# Mutations in a nanobody designed against a Triticinae BTB domain-containing protein

The target is a BTB domain-containing protein from Triticinae.

Target sequence: MQPAVFRALLHFIYTDSLPGGEDEDTEMAQLLLVAADRYAMERLKLVCQSILCKDLNVDTVATTLALADQHNCDELKDGCLEFIEISDTNAMDDVVATQGFKDLKVTCPSLIVDALEKRRKFRKA

Starting nanobody sequence: QVQLVESGGGLVQAGGSLRLSCAASGSISDILYQGWYRQAPGKQRELVATIRANEYKNYADSVKGRFTISRDNAKNTVYLQMNSLKPEDTAVYYCRHFEFGPGGSSSYWGQGTQVTVSS

Folding the sequences together gives this model.
Amino acid sequence: MQPAVFRALLHFIYTDSLPGGEDEDTEMAQLLLVAADRYAMERLKLVCQSILCKDLNVDTVATTLALADQHNCDELKDGCLEFIEISDTNAMDDVVATQGFKDLKVTCPSLIVDALEKRRKFRKA
Amino acid sequence: QVQLVESGGGLVQAGGSLRLSCAASGSISDILYQGWYRQAPGKQRELVATIRANEYKNYADSVKGRFTISRDNAKNTVYLQMNSLKPEDTAVYYCRHFEFGPGGSSSYWGQGTQVTVSS
């Protein structure tokens, strides 16, 4: 565990809040989500999901979707899938070009199929 | 609980403009995104535009360059500026407000406002 993650965990235990509050960066929120899931810190897990979902963009959505699936974050997973569903053509091209999307194709191709099929149905309407 | 009130719809000639407003009231917290959808008679409801808490904006291909979504956080109001309107833009326009926070997620819809574009 990185020292910064451990300090943030301790801060949360003592204060019921994160040092950066709602402004924690995406990488820290990801690391804290993994730690929160590992140590069964349910409230921290929900706080991290909220931060990650609010910070979604074309560069982060695929990595966040993978993380949400791995850690059983159903609401965050649904938020990522909806981001992909409603993305325009240019945004989707940017998502597909990310390393996170390429990694997801290897680690969980069924998520890719589900996302693309849902998007296909939505955009044909 | 969040309540959404749309306004600004009406009848306009092709090439004209309208500005839709969606005022949100109630216990507003943890906004993830807000947006506009539309439903023409006999068609499925479709996305028009969204704006996220981080100001990321998304538009349907059919409205890019003509419509602009914006938000006034002080008034808890989302706007859709619709320019160069076409008869095919005729629909009921719905505002959506999606919240996601530590208590979970919630989706709210307005009752809709009619936009009619005549030739």
């Amino acid at each position: 565990m990185q020292p910064a993650v451990f300090r943030a965990l301790l801060h949360f235990i003592y204060t019921d809040s994160l040092p950066g509050g709602e402004d924690e960066d995406t990488e820290m929120a990801q690391l804290l989500l993994v730690a929160a899931d590992r140590y069964a810190m349910e409230r921290l897990k929900l706080v991290c999901q909220s931060i990650l979902c609010k910070d979604l963009n074309v560069d982060t959505v695929a990595t966040t979707l993978a993380l949400a699936d791995q850690h059983n974050c159903d609401e965050l997973k649904d938020g990522c899938l909806e981001f992909i569903e409603i993305s325009d053509t240019n945004a989707m091209d940017d998502v597909v070009a990310t390393q996170g999307f390429k990694d997801l194709k290897v680690t969980c191709p069924s998520l890719i199929v589900d996302a693309l099929e849902k998007r296909r149905k939505f955009r044909k309407a | 609980q969040v309540q959404l009130v749309e306004s600004g719809g009406g009848l306009v000639q092709a090439g004209g403009s309208l500005r839709l407003s969606c005022a949100a009231s109630g216990s507003i917290s943890d906004i993830l995104y807000q947006g506009w959808y539309r439903q023409a008679p006999g068609k499925q409801r479709e996305l028009v535009a969204t704006i996220r808490a981080n100001e990321y904006k998304n538009y349907a291909d059919s409205v890019k360059g003509r419509f602009t979504i914006s938000r006034d956080n002080a008034k808890n109001t989302v706007y859709l500026q619709m320019n160069s309107l076409k008869p095919e833009d005729t629909a009921v326009y719905y505002c959506r407000h999606f919240e996601f926070g530590p208590g979970g997620s919630s989706s709210y819809w307005g009752q809709g406002t009619q936009v009619t574009v005549s030739s």

All structures and changes in binding described here are computed predictions, not experimental observations.

## Y to K at position 33, Y to V at position 56

The first variant replaces two binder tyrosines: Y33 in CDR1, which lies against target E82 and hydrogen-bonds to it, and Y56 in CDR2, which rests on target V58 and F83. Under this variant, interaction with the target is predicted to be disfavoured, so the starting sequence remains the working design. No reliable bound arrangement emerges. Lysine could in principle pair with the glutamate, but losing both rings may cost more.

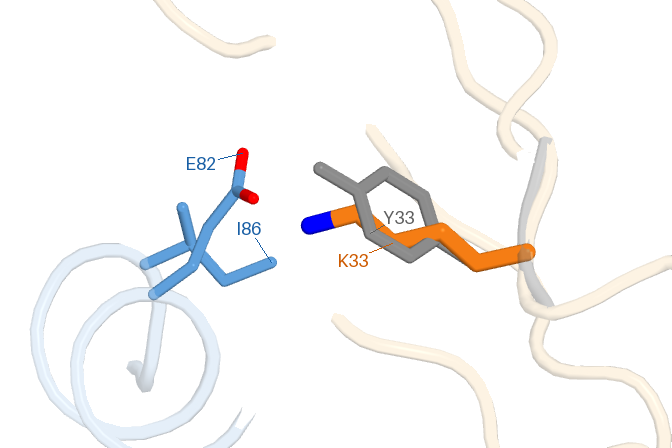
Y to K at position 33 beside target E82 and I86, with the old side chain gray, the new one orange and target residues blue. Only one of the repeated predictions is pictured each time, with dashes for its possible hydrogen bonds; a bond that most other predictions lack is treated as absent in the text.

## N to Q at position 54, R to L at position 96

Binder N54, in CDR2, hydrogen-bonds to the backbone of target L56, while R96, in CDR3, forms a salt bridge with target E82. With glutamine and leucine in their places, the binder is predicted to hold the target more loosely, and neither mutation is kept. The new contacts are uncertain. Leucine cannot form a salt bridge, and the longer glutamine may misplace its amide; either could contribute.

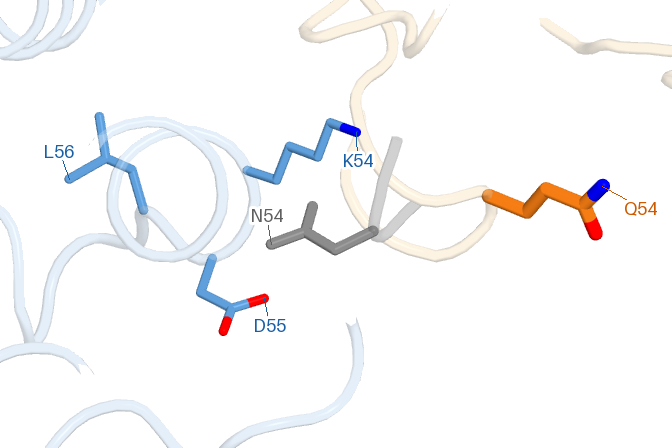
N to Q at position 54, with target K54, D55 and L56.

## N to K at position 58, F to R at position 98

This variant introduces two positive charges. Binder N58 hydrogen-bonds to the target backbone at I86 and D88 and sits against target S87, whereas binder F98 only grazes target E82. Once both mutations are introduced, the nanobody becomes a weaker binder in the prediction, and the working design stands. The complex cannot be placed with confidence, though loss of the asparagine's backbone bonds is a plausible cause.

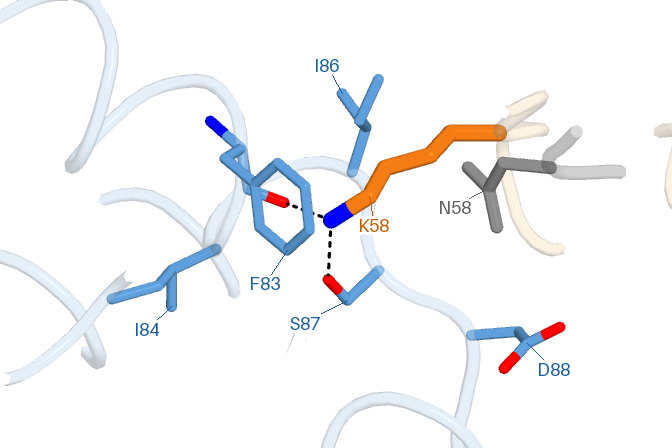
N to K at position 58, with target F83, I86, S87 and D88.

## R to I at position 52, P to M at position 102

Binder R52, in CDR2, hydrogen-bonds to the backbone of target C53 and leans on target F83. Binder P102, in CDR3, touches target V47. As a variant of the working design, the isoleucine and methionine pair is a weaker predicted binder and is set aside. Its contacts are unresolved. Isoleucine has neither the reach nor the side-chain donors of arginine, and removing proline may also loosen CDR3.

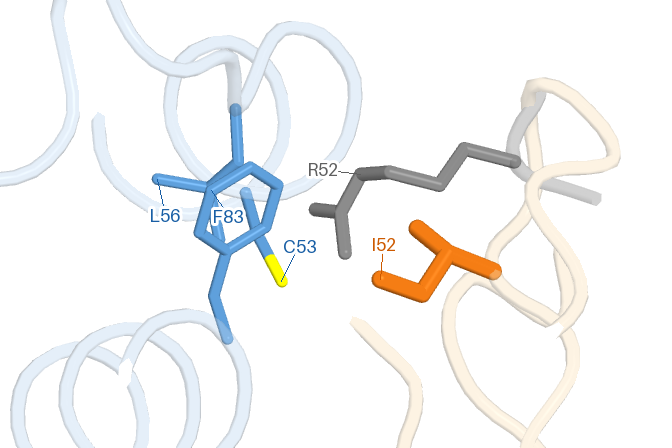
R to I at position 52, with target C53, L56 and F83.

## Y to E at position 33, R to P at position 96

Binder Y33 and R96 both engage target E82, by a hydrogen bond and a salt bridge respectively. What glutamate and proline produce here is weaker predicted binding, and both are discarded. Without a dependable structure, the explanation rests on chemistry: target E82 would lose both partners and face a like charge, while proline could distort the base of CDR3.

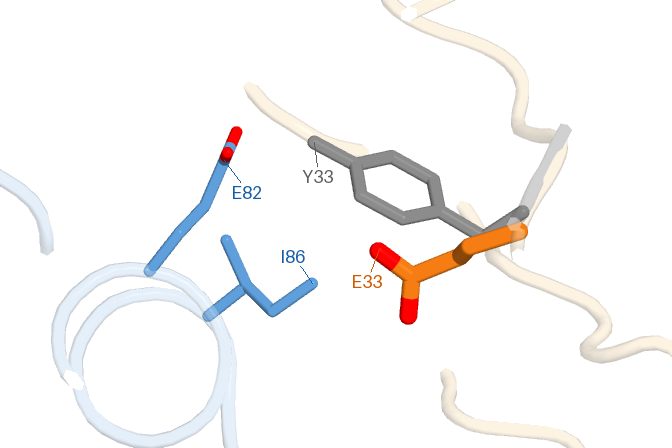
Y to E at position 33, with target E82 and I86.

## N to V at position 58

Valine alone replaces binder N58, which lies against target S87 and bonds to the backbone on either side of it. The binder's predicted affinity falls, and asparagine stays. Although no trustworthy geometry results, the loss belongs to this one position. Valine's side chain cannot hydrogen-bond, which suggests that this stretch of target backbone needs a well-placed polar partner.

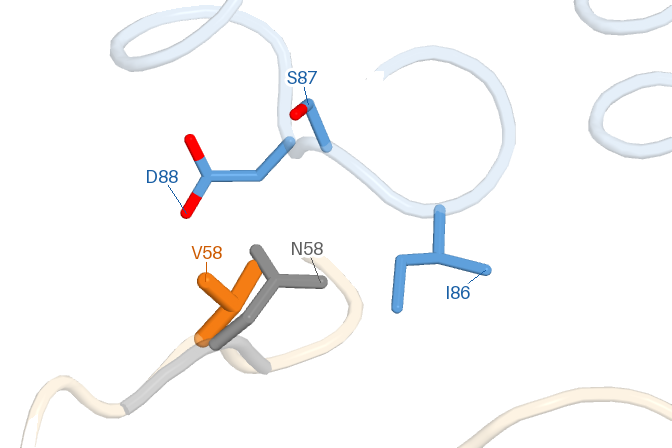
N to V at position 58, with target I86, S87 and D88.

## G to N at position 101, G to Y at position 103

Two CDR3 glycines acquire side chains. Binder G101 only brushes target S50, and G103 has no lasting contact. Under this variant, interaction with the target is predicted to be favoured, and both mutations enter the working design.

Binder Y103 settles against target L46, as do binder F100 and P102, while N101 finds no steady partner. Binder N58 adds packing against target I86, but binder Y56 leaves target F83 and binder P102 leaves target V47. A small hydrophobic cluster around the target leucine probably explains the gain, although replacing either glycine could also stiffen the loop.

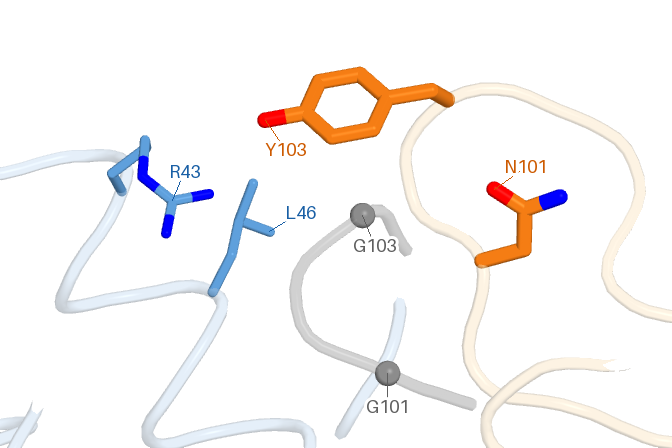
G to Y at position 103 and G to N at position 101, with target R43 and L46.

## R to N at position 52, Y to V at position 56

Both mutations shorten CDR2 side chains. Binder R52 spans the target's C53 backbone and F83 ring, while binder Y56 now merely skims target D88 and A91. This variant is predicted to bind far more loosely and is dropped. No credible complex is obtained. Asparagine can donate hydrogen bonds but is probably too short to stand in for arginine; the share due to valine cannot be separated.

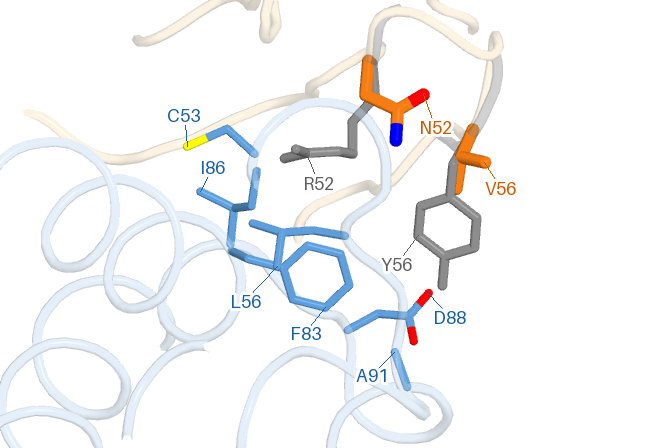
R to N at position 52 and Y to V at position 56, with target C53, F83, D88 and A91.

## D to N at position 30, P to D at position 102

Binder D30 forms a salt bridge with target K54, close to the like charge of target E22. Binder P102 rests on target L46 and E75. Once asparagine and aspartate replace them, the nanobody becomes a weaker predicted binder, and neither is retained.

Binder N30 makes only glancing contact with target E22 and K54. Binder D102 pairs with target R43 and touches target V47, and binder S105 gains a hydrogen bond to target E75, but binder F100 loses target L46. The new polar contacts apparently fail to repay the lost salt bridge and the disturbed hydrophobic cluster.

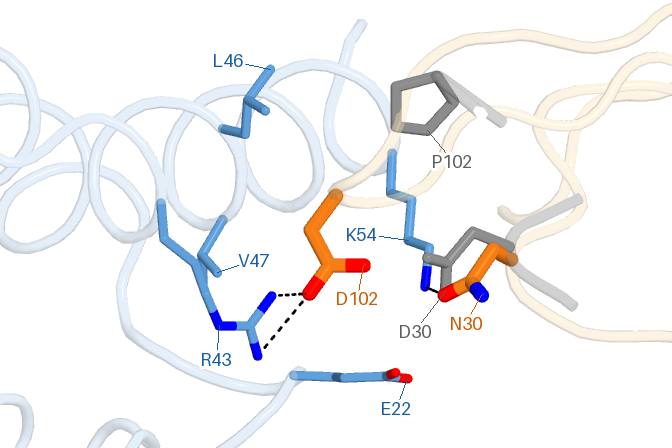
P to D at position 102 and D to N at position 30, with target E22, R43, L46, V47 and K54.

## I to Y at position 31, Y to M at position 56

Binder I31 has no persistent target contact, and Y56 lightly touches target D88 and A91. As a variant of the working design, the tyrosine and methionine pair is a much weaker binder by prediction and is not adopted. Its bound position is uncertain, and the sparse original contacts do not explain so large a loss.

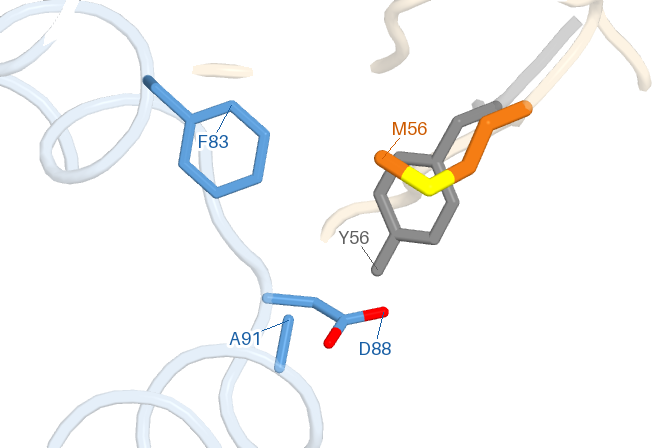
Y to M at position 56, with target F83, D88 and A91.

## R to Y at position 52

Here only binder R52 changes, the residue that bonds to the backbone of target C53 and lies on target F83. What tyrosine produces is far weaker predicted binding, so arginine remains. The new contacts cannot be assigned, but the importance of this position is now isolated. An aromatic ring seems unable to reproduce arginine's flexible reach and hydrogen-bonding tip.

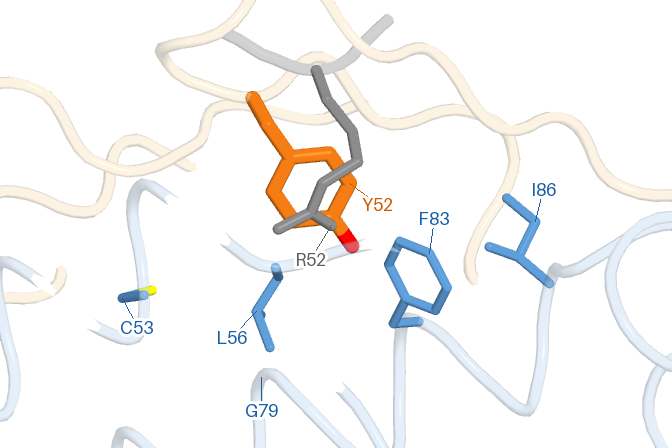
R to Y at position 52, with target C53, L56, G79, F83 and I86.

## Y to K at position 56, R to Y at position 96

Lysine replaces binder Y56, in marginal contact with target D88 and A91, and tyrosine replaces binder R96, the salt-bridge partner of target E82. Through these mutations the binder's computed affinity falls sharply, and the working design is unchanged. No convincing arrangement is found. As with leucine and proline at position 96, removing the charge opposite the glutamate may be costly, although each case includes a second mutation.

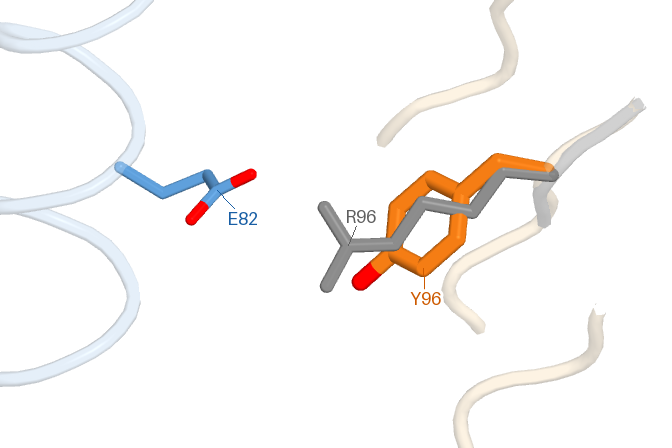
R to Y at position 96, with target E82.

## R to W at position 52, N to K at position 58

Both original residues grip the target backbone, binder R52 at target C53 and binder N58 at target D88, and between them they cover target F83, I86 and S87. Under the tryptophan and lysine variant, interaction is predicted to be strongly disfavoured, and it is rejected. The structure is unresolved, but the result agrees with the single mutations at these sites: added bulk probably cannot replace precise hydrogen bonds.

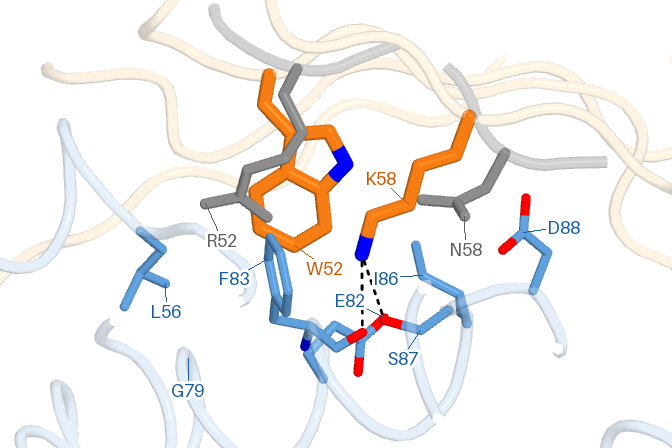
N to K at position 58 and R to W at position 52, with target L56, F83, I86, S87 and D88.

## R to I at position 52, P to D at position 102

Isoleucine again replaces binder R52, the partner of target C53 and F83, while aspartate replaces binder P102, which lies on target L46 and E75. This nanobody is expected to bind far more loosely and is not carried forward. No contacts can be read reliably. Losing arginine may be enough to account for the result, though a charge beside the target leucine could add to it.

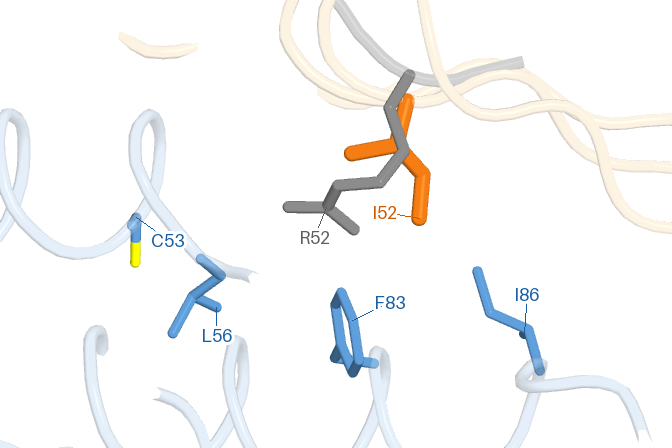
R to I at position 52, with target C53, L56, F83 and I86.

## F to K at position 98

Binder F98 makes only a faint contact with target G79. Once lysine is introduced, the nanobody becomes a tighter predicted binder, and this variant becomes the working design.

Binder K98 joins R96 in forming a salt bridge with target E82. Elsewhere, binder N54 regains the backbone of target L56 and binder Y56 returns to target F83, while binder T50 and F100 lose target I86 and L46 respectively. The likely benefit is that an underused ring becomes a complementary charge. Arginine here appeared in a weaker predicted binder, but the accompanying loss of N58 may have masked any advantage.

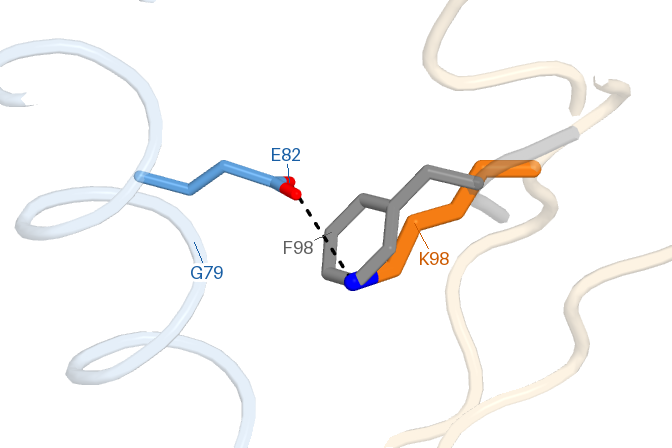
F to K at position 98, with target G79 and E82.

## N to K at position 58, S to N at position 105

Binder N58 bonds to the backbone of target I86 and D88 and rests on target S87; binder S105 scarcely reaches target E75. As a variant of the working design, the lysine and asparagine pair is a weaker modelled binder and is left behind.

Binder K58 lies along target F83, I86 and S87, hydrogen-bonding to the F83 backbone and to S87. Binder N105 has no stable contact, and binder L32 gains target K54. Lysine thus finds partners, but they seem a poor exchange for the original backbone bonds. The mutation at position 105 may also contribute.

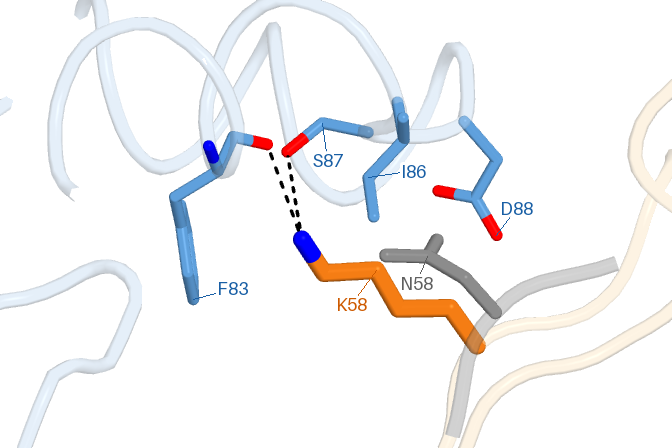
N to K at position 58, with target F83, I86, S87 and D88.

## L to M at position 32, F to K at position 100

Binder L32 touches target C53, and binder F100 nestles among target Q49, S50, C53, E75 and L76. What methionine and lysine produce is much weaker predicted binding, and neither is kept. No well-defined complex results. A slender, charged lysine probably cannot fill the space that the ring occupies between these helical residues, though methionine is not tested separately.

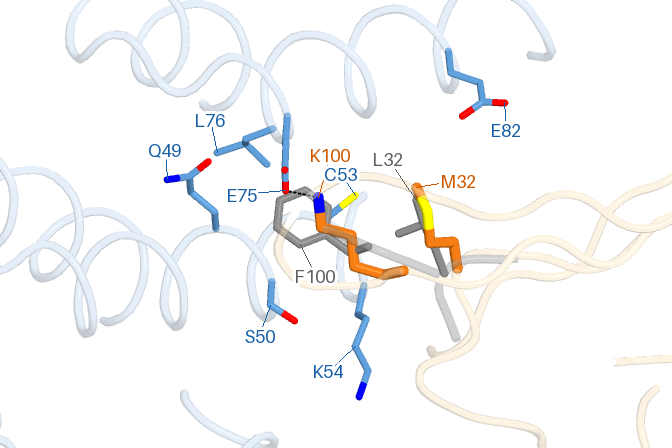
F to K at position 100 and L to M at position 32, with target Q49, S50, C53, E75 and L76.

## L to I at position 32, E to D at position 99

Binder L32, against target C53, becomes isoleucine, and binder E99, which has no regular contact, becomes aspartate. Through these conservative mutations the binder's predicted affinity rises, and both join the working design.

Binder I32 contacts both target C53 and K54, while binder D99 just reaches target E75. Isoleucine's branching may fit this helical surface better, or the shorter acid may alter CDR3. Neither can be credited alone, and the small contact changes offer only a partial explanation.

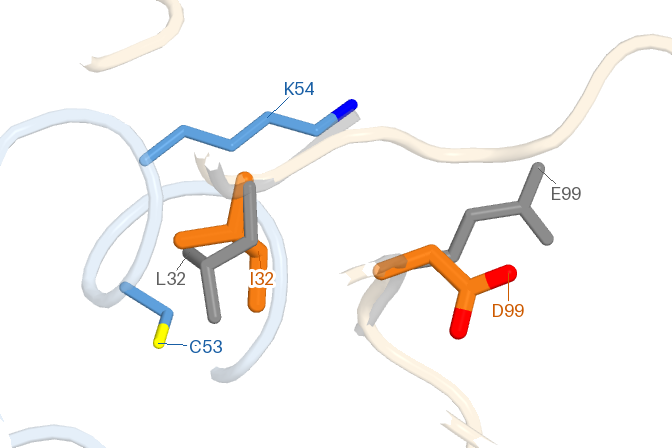
L to I at position 32 and E to D at position 99, with target C53 and K54.

## The final design and the target's preferences

The best design overall carries L to I at position 32, F to K at position 98, E to D at position 99, G to N at position 101 and G to Y at position 103. It is predicted to bind far better than the starting nanobody, with moderate confidence in the modelled interface.

Final sequence: QVQLVESGGGLVQAGGSLRLSCAASGSISDIIYQGWYRQAPGKQRELVATIRANEYKNYADSVKGRFTISRDNAKNTVYLQMNSLKPEDTAVYYCRHKDFNPYGSSSYWGQGTQVTVSS

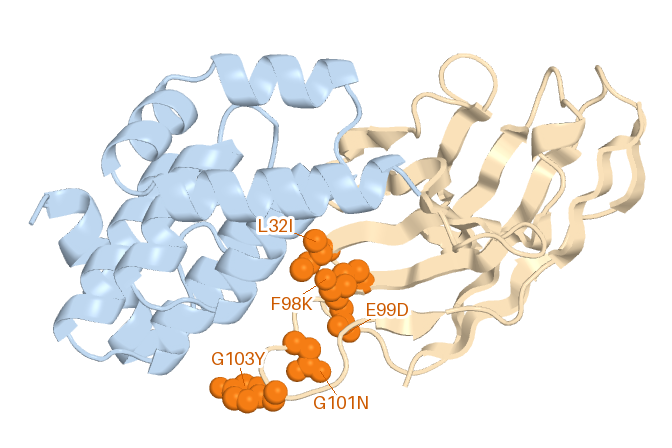
The whole final complex, with the target pale blue, the binder pale orange and side chains that differ from the start as orange spheres.

The predictions favour a CDR2 that hydrogen-bonds to the target backbone. Single mutations support arginine at position 52, facing target C53 and F83, and asparagine at position 58, facing target I86 to D88. They also favour positive charge and hydrogen-bond donors around target E82, supplied by binder Y33, R96 and K98, of which only the lysine's benefit is isolated.

Nonpolar packing is favoured along the target helices: an aromatic ring at binder position 100, proline and tyrosine at positions 102 and 103 over target L46, and a branched aliphatic residue at position 32. These preferences rest on paired mutations, as does the case for keeping binder D30, N54 and Y56. In the framework, binder L47 covers target I86 and F122, and binder D61 and K64 pair with target R123 and D88, though none is varied.

The changes to avoid, on these predictions, are replacing binder R52 or N58, stripping target E82 of its partners, and placing charges at binder positions 100 or 102, even where a new salt bridge is available.